User: The target is a bacterial cold-shock protein: MVVGKVKWFNESKGYGFIQQEENERDIFVHYSDIEGDGFRTLNEGDSVEFEPIEGPKGLQAKNVRKV

The starting binder is a nanobody: QVQLVESGGGPVEAGGSLRLSCAASGRINSDYFLAWFRQAPGKEREFLSVLLLKLRFTSIADSVKGRFTMSRDPAKITVYLQMNGLKPEDTAVYYCAAVNLDDVDDFLDPREFKDWGQGTQVTVSS

Folding the sequences together gives this model.
Amino acid sequence: MVVGKVKWFNESKGYGFIQQEENERDIFVHYSDIEGDGFRTLNEGDSVEFEPIEGPKGLQAKNVRKV
Amino acid sequence: QVQLVESGGGPVEAGGSLRLSCAASGRINSDYFLAWFRQAPGKEREFLSVLLLKLRFTSIADSVKGRFTMSRDPAKITVYLQMNGLKPEDTAVYYCAAVNLDDVDDFLDPREFKDWGQGTQVTVSS
């Protein structure tokens, strides 16, 4: 598990991007990989823990949760 | 609305390298995906790579990972596709495409891209 910051998330599209460190690749996140009940959404600026996995949309975040 | 002009294509021997450029202009800003696709004769357009201008996000297709690299000019809206280790199978028309991130659900799908260049031919001889 690593920590990053949500840079953008669109609830209508169901996806967004997380940044770990300046100058590193941003990480794709799909709403289905956000842990929790009900509204699985993120806000710009949220700090999150996640597991980075390589996938068809580049580096993807799994098991995402707010910290 | 967005104008895209590809350049840098041409004939190249197998094992060679080319760098394609795409200059974007018009109503484009940092909220855009810019992508490279290619279309070989008799085939559908194939996704190669994409980046999002406002972030450091990039993605590249498994079929060309390790050989092709997408990048951008930090000073202007120009994106590049560096192609190394070219094979005859890479022969195709290469297209640059653009779409606003609010207008796309699947940025790997060519049918969701709104603006396209005219394409540049890459021909790899054996």

Where do they meet?

Expert: The site includes the target's aromatic Trp8, Tyr15, Phe17 and Phe28, along with loops bearing Lys13, Asn23 to Asp26, and Lys57. The binder approaches mainly through CDR2 and CDR3. Numbering runs sequentially along each chain, without an antibody scheme. All structures and binding effects here are computed, not measured. Each round is compared with the reference, the best design so far.

User: Does R56Y/F57L/F107N improve binding?

Expert: No, predicted binding is worse. In the reference, binder Arg56 lies against target Asn23 and Glu24, binder Phe57 against target Phe17 and Lys57, and binder Phe107 against target Tyr15, Phe28 and Lys57. The variant has no reliable pose, perhaps because it loses a charge and two rings at those contacts.

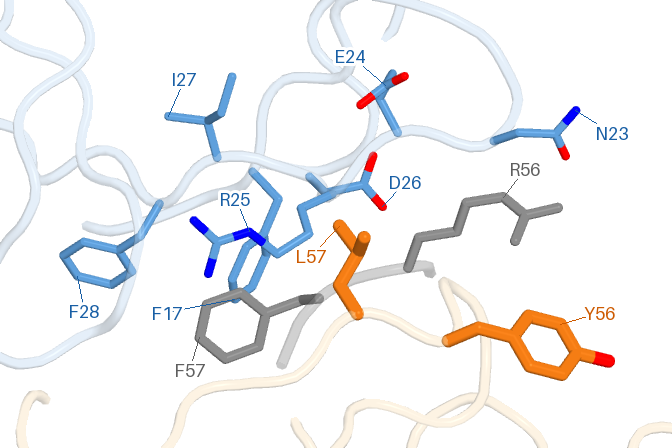
R56Y and F57L, overlaid on the earlier pose near target Phe17, Asn23 and Glu24, with old side chains gray, new ones orange and target residues blue. Only one of the repeated predictions is pictured each time, with dashes for its possible hydrogen bonds; the description keeps to bonds found in a majority of the models.

User: How does binding shift, if at all, with L55I/R56S?

Expert: The prediction shifts downward, with the pose uncertain. In CDR2, Leu55 rests on target Lys7, Phe17 and Asp26. Isoleucine branches closer to the backbone and may fit differently, while serine lacks arginine's reach and charge beside target Glu24.

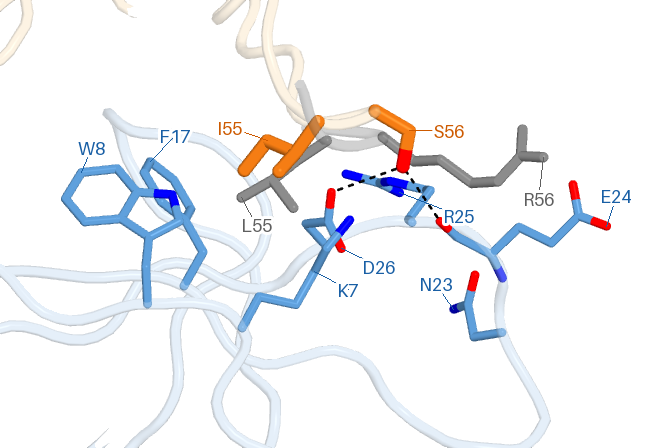
L55I and R56S near target Lys7, Phe17, Glu24 and Asp26.

User: Explain what V104I/F107Y does to binding.

Expert: It impairs modelled binding and leaves no dependable pose. Binder Val104 hydrogen-bonds to target Tyr15 through its backbone, which isoleucine could also do. The extra bulk, or the hydroxyl at 107, may crowd the target's aromatic patch.

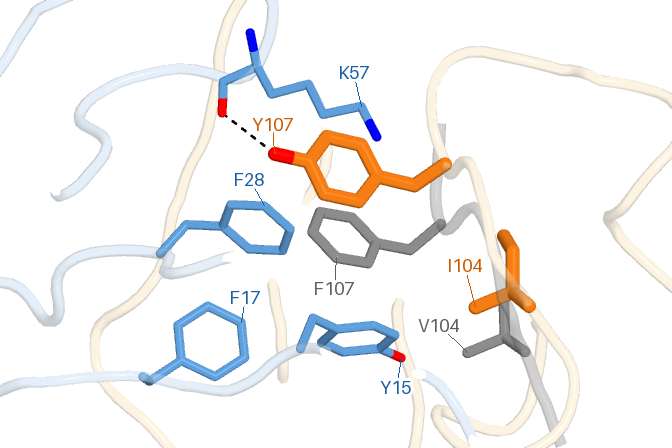
V104I and F107Y near target Tyr15, Phe28 and Lys57.

User: Briefly, how does V104S/D105S/F107I change binding?

Expert: It erodes predicted binding, and placement becomes unclear. These CDR3 substitutions remove Asp105's salt bridge to target Lys13, the hydrophobic side chain at 104 and the flat ring at 107. Their effects cannot be separated.

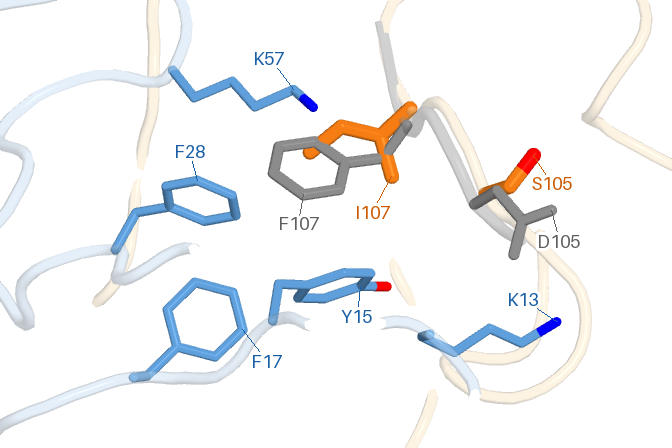
D105S and F107I, overlaid on the earlier pose near target Lys13, Tyr15 and Phe28.

User: Would K54M/F107D be a stronger or a weaker candidate?

Expert: Weaker, by prediction, with no settled pose. Binder Lys54 only grazes target Trp8, so the likelier cost is at 107, where a small charged group replaces a ring nestled against aromatics.

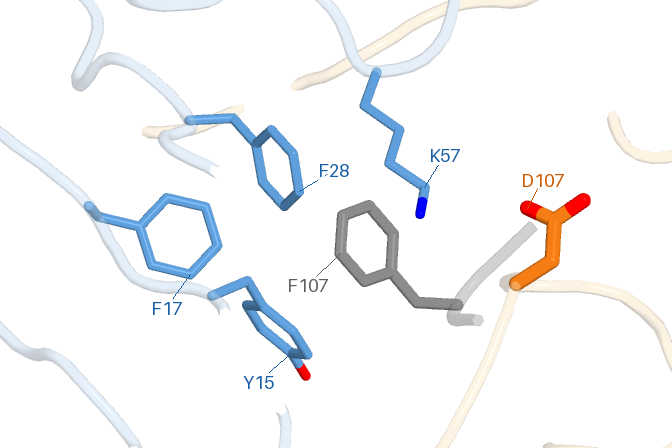
F107D, overlaid on the earlier pose near target Tyr15, Phe28 and Lys57.

User: If L55A/L101P/V104T were the only difference from the reference, would binding stay the same?

Expert: No, it is expected to decrease, and the pose is unresolved. Alanine offers less surface to target Phe17, proline may bend CDR3 where Leu101 meets target Trp8, and threonine makes position 104 more polar.

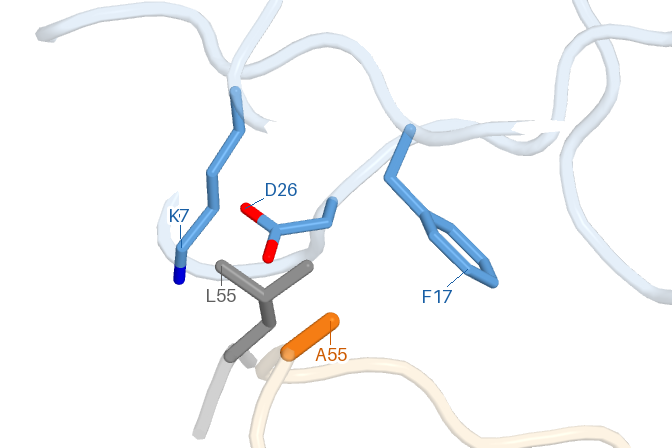
L55A near target Lys7, Phe17 and Asp26.

User: Does R56E/F107Y improve binding?

Expert: No, computed binding worsens, without a trustworthy pose. Glutamate would bring a negative charge near target Glu24 and Asp26, plausibly repelling them. The hydroxyl at 107 could also contribute.

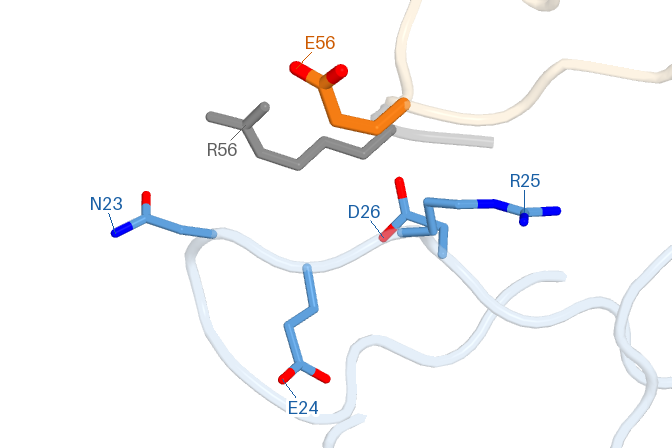
R56E near target Asn23, Glu24 and Asp26.

User: Which way does D102E/L108I move binding?

Expert: Downward in the prediction, with the binder's position in doubt. In CDR3, Asp102 only brushes target Trp8, Asn10 and Lys13, while Leu108 leans on target Lys57. Both substitutions are conservative, and the contacts don't explain the loss.

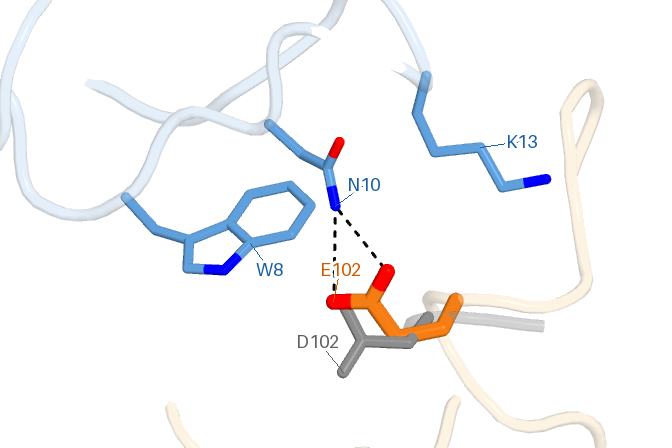
D102E near target Trp8, Asn10 and Lys13.

User: What does L55I/F57N do to binding?

Expert: It impairs predicted binding, and no clear pose emerges. Both original side chains cover target Phe17. Reshaping one and making the other small and polar probably weakens that cover. The starting design is still the reference.

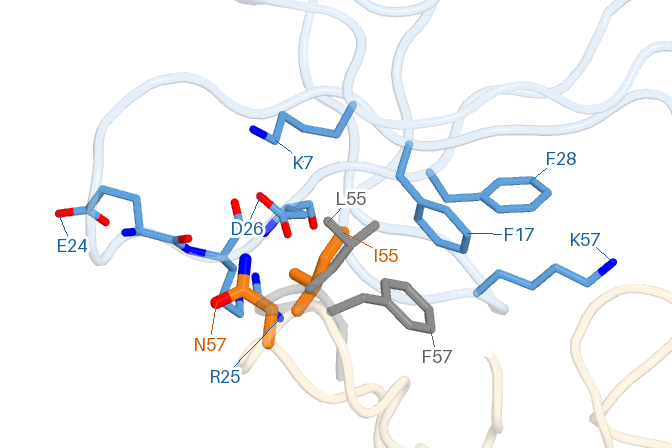
L55I and F57N, overlaid on the earlier pose near target Phe17, Asp26 and Lys57.

User: How does T58S/D105F change binding?

Expert: It boosts predicted binding, and both substitutions carry forward. Binder position 58 only skims target Arg25 and Gly58, before and after. At 105, the salt bridge to target Lys13 gives way to a ring lying against that residue, and binder Leu101 gains a backbone hydrogen bond to target Tyr15. Lysine's long hydrocarbon stem can suit a ring, so Phe105 is the likelier contributor, though it is not isolated.

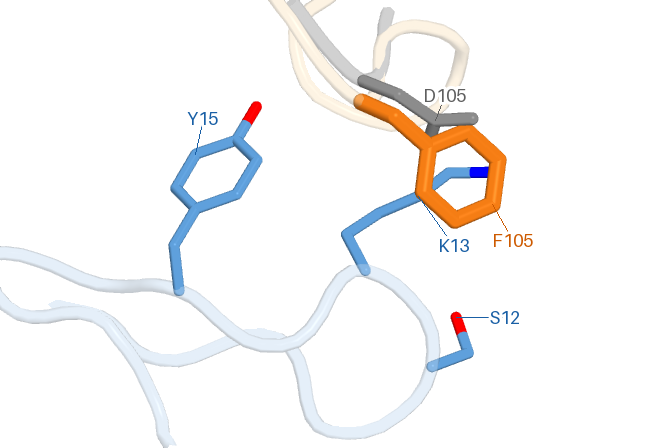
D105F near target Ser12, Lys13 and Tyr15.

User: On this reference, is L55I/R56S a stronger or a weaker candidate?

Expert: Much weaker, the prediction suggests, with no credible pose. Binder Leu55 here rests on target Phe17, and Arg56 still meets target Asn23, Glu24 and Asp26. The new reference apparently cannot make up for disturbing these CDR2 contacts.

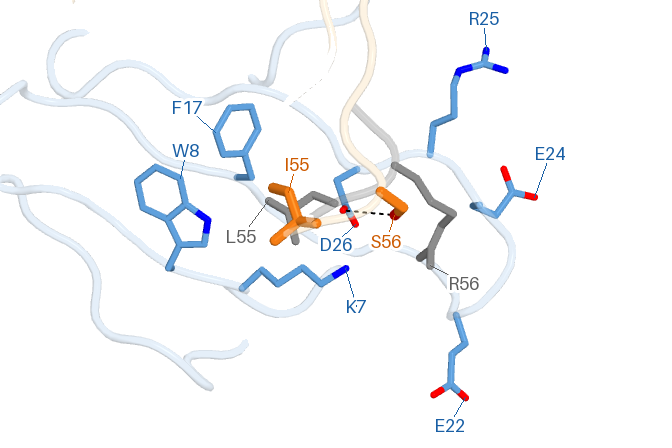
L55I and R56S near target Phe17, Glu24 and Asp26.

User: Would binding stay the same with L52A/S58G/D102N?

Expert: No, it is predicted to fall sharply, and the pose is undetermined. Alanine shortens binder Leu52's reach to target Phe17, and glycine may loosen CDR2. In this reference, binder Asp102 hydrogen-bonds to target Asn10 and, through its backbone, to Lys13. Neutral asparagine could alter that arrangement.

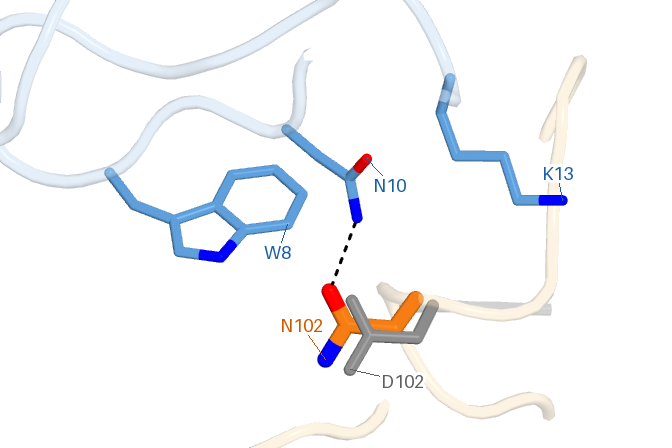
D102N near target Trp8, Asn10 and Lys13.

User: Does L55R/D102P improve binding?

Expert: No, modelled binding is far worse, with no firm placement. Arginine puts a charge where leucine covers target Phe17, near the positive Lys7. Proline removes the side chain that bonds to target Asn10 and constrains the CDR3 backbone.

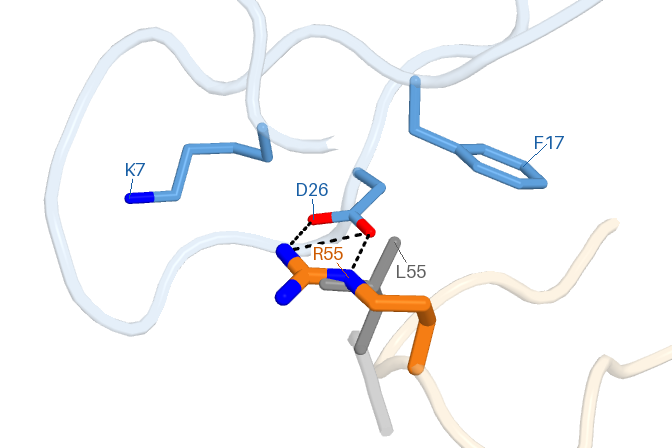
L55R near target Lys7, Phe17 and Asp26.

User: How does binding shift with R56K/F57Y?

Expert: The prediction shifts upward, making this the reference. Binder Lys56 trades arginine's packing on target Asn23 and Glu24 for a hydrogen bond to the Glu22 backbone. It keeps the backbone bond to target Asp26 and adds one between their backbones. Binder Tyr57 retains target Phe17 and Lys57, reaches Asp26, and hydrogen-bonds to the Lys57 backbone. Binder Phe107 also gains contact with target Phe17. Keeping the charge and the ring while adding hydrogen bonds may explain the joint gain.

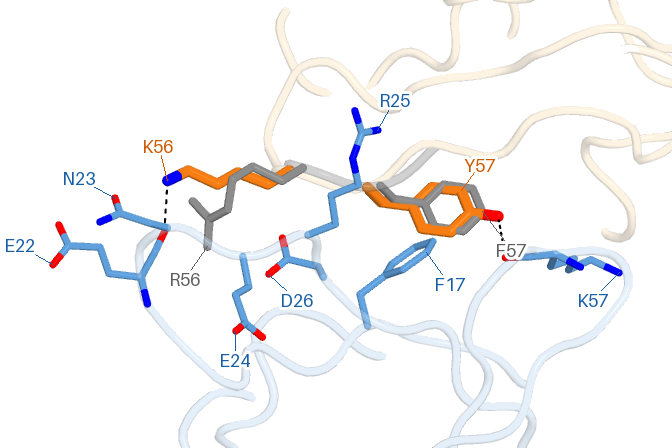
R56K and F57Y near target Phe17, Glu22, Asp26 and Lys57.

User: Explain what S58W/S59A/L101I does to binding.

Expert: It enhances computed binding, and all three substitutions are kept. Where serine hardly reaches target Arg25, binder Trp58 lies against it and forms a backbone hydrogen bond. Binder Ala59 stays on target Lys57 but loses serine's bond to the target Gly58 backbone. Binder Ile101 keeps target Trp8 and the bond to Tyr15, and now packs against Tyr15 too. Meanwhile, binder Lys56 swaps its bond to target Glu22 for contact with Asn23. The added packing seems to outweigh the lost bonds.

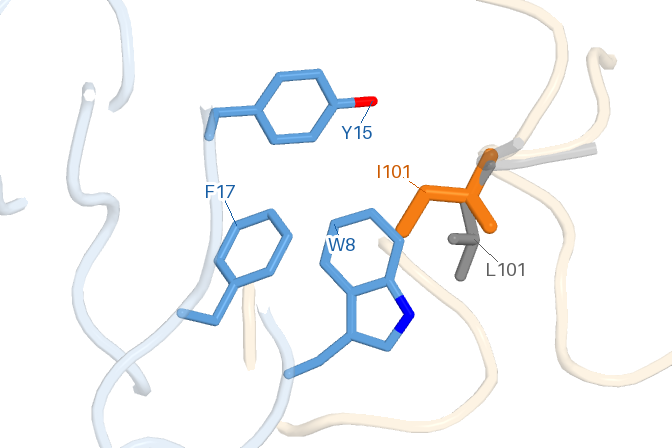
L101I near target Trp8, Tyr15 and Phe17.

User: How does F33L/I101V change binding?

Expert: It erodes predicted binding. In CDR1, Phe33 touches target Phe17, whereas leucine makes no lasting contact. Binder Val101 keeps isoleucine's contacts. Elsewhere, binder Leu55 picks up target Asp26, but Tyr57 loses it, Phe107 loses target Phe17, and Asp102 loses its bond to target Lys13. The missing ring is the likelier cause, though the smaller valine may contribute.

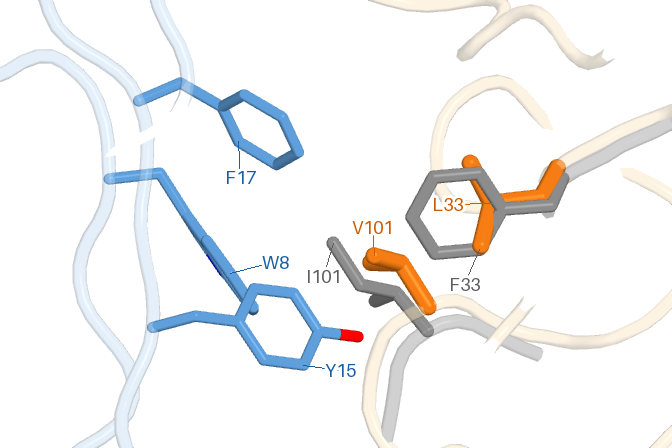
F33L and I101V near target Trp8, Tyr15 and Phe17.

User: Would K56Y/V104E/D106W be stronger or weaker?

Expert: Far weaker in the prediction, with no convincing pose. It removes the positive charge by the target's acidic loop, puts a negative one near target Tyr15, and eliminates binder Asp106's salt bridge to target Lys57. Any of these could matter.

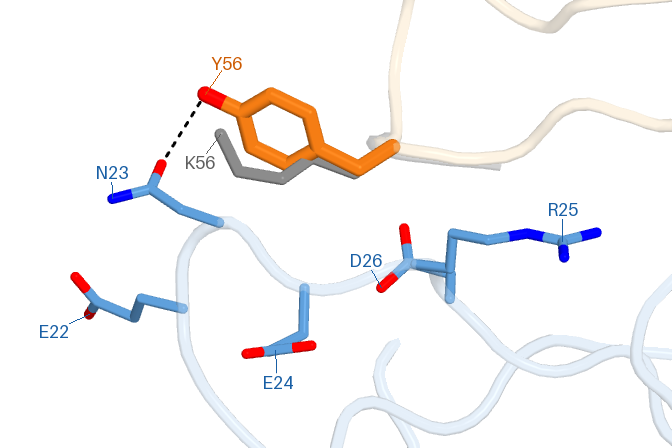
K56Y near target Asn23, Glu24 and Asp26.

User: Which design comes out best overall?

Expert: The one carrying R56K/F57Y/T58W/S59A/L101I/D105F, with a confidently modelled interface and far better predicted binding than the start: QVQLVESGGGPVEAGGSLRLSCAASGRINSDYFLAWFRQAPGKEREFLSVLLLKLKYWAIADSVKGRFTMSRDPAKITVYLQMNGLKPEDTAVYYCAAVNIDDVFDFLDPREFKDWGQGTQVTVSS

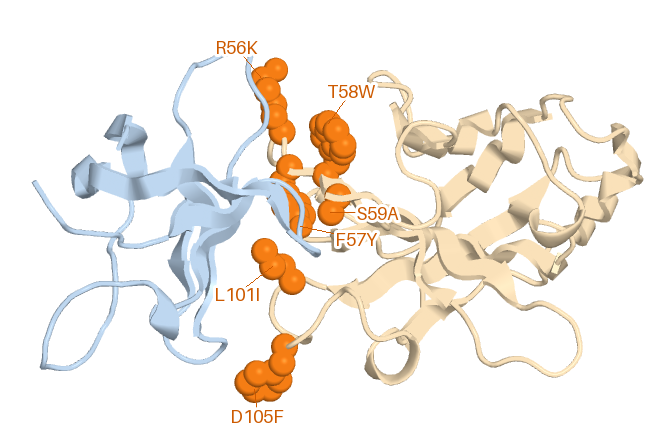
The final complex, with the target pale blue, the binder pale orange and side chains that differ from the start as orange spheres.

User: What does this target want from a binder?

Expert: The predictions favor hydrophobic cover for its aromatic face. Binder Phe33, Leu52, Leu55, Tyr57 and Phe107 surround target Phe17, with Phe107 also meeting Tyr15 and Phe28, while binder Ile101 covers target Trp8 and Tyr15. At the edges, they favor rings at binder 58 and 105 against target Arg25 and Lys13, and a positive side chain at 56 by the acidic loop. Binder Asp102 and Val104 supply hydrogen bonds, while Asp106 and framework Lys65 form salt bridges to target Lys57 and Glu54.

They disfavor losing the rings at binder 33 and 57 or the charge at 56, and every variant that replaces Leu55, Asp102, Val104 or Phe107 fares worse, even with a similar residue. Because substitutions always come in groups, these preferences are inferences about individual positions.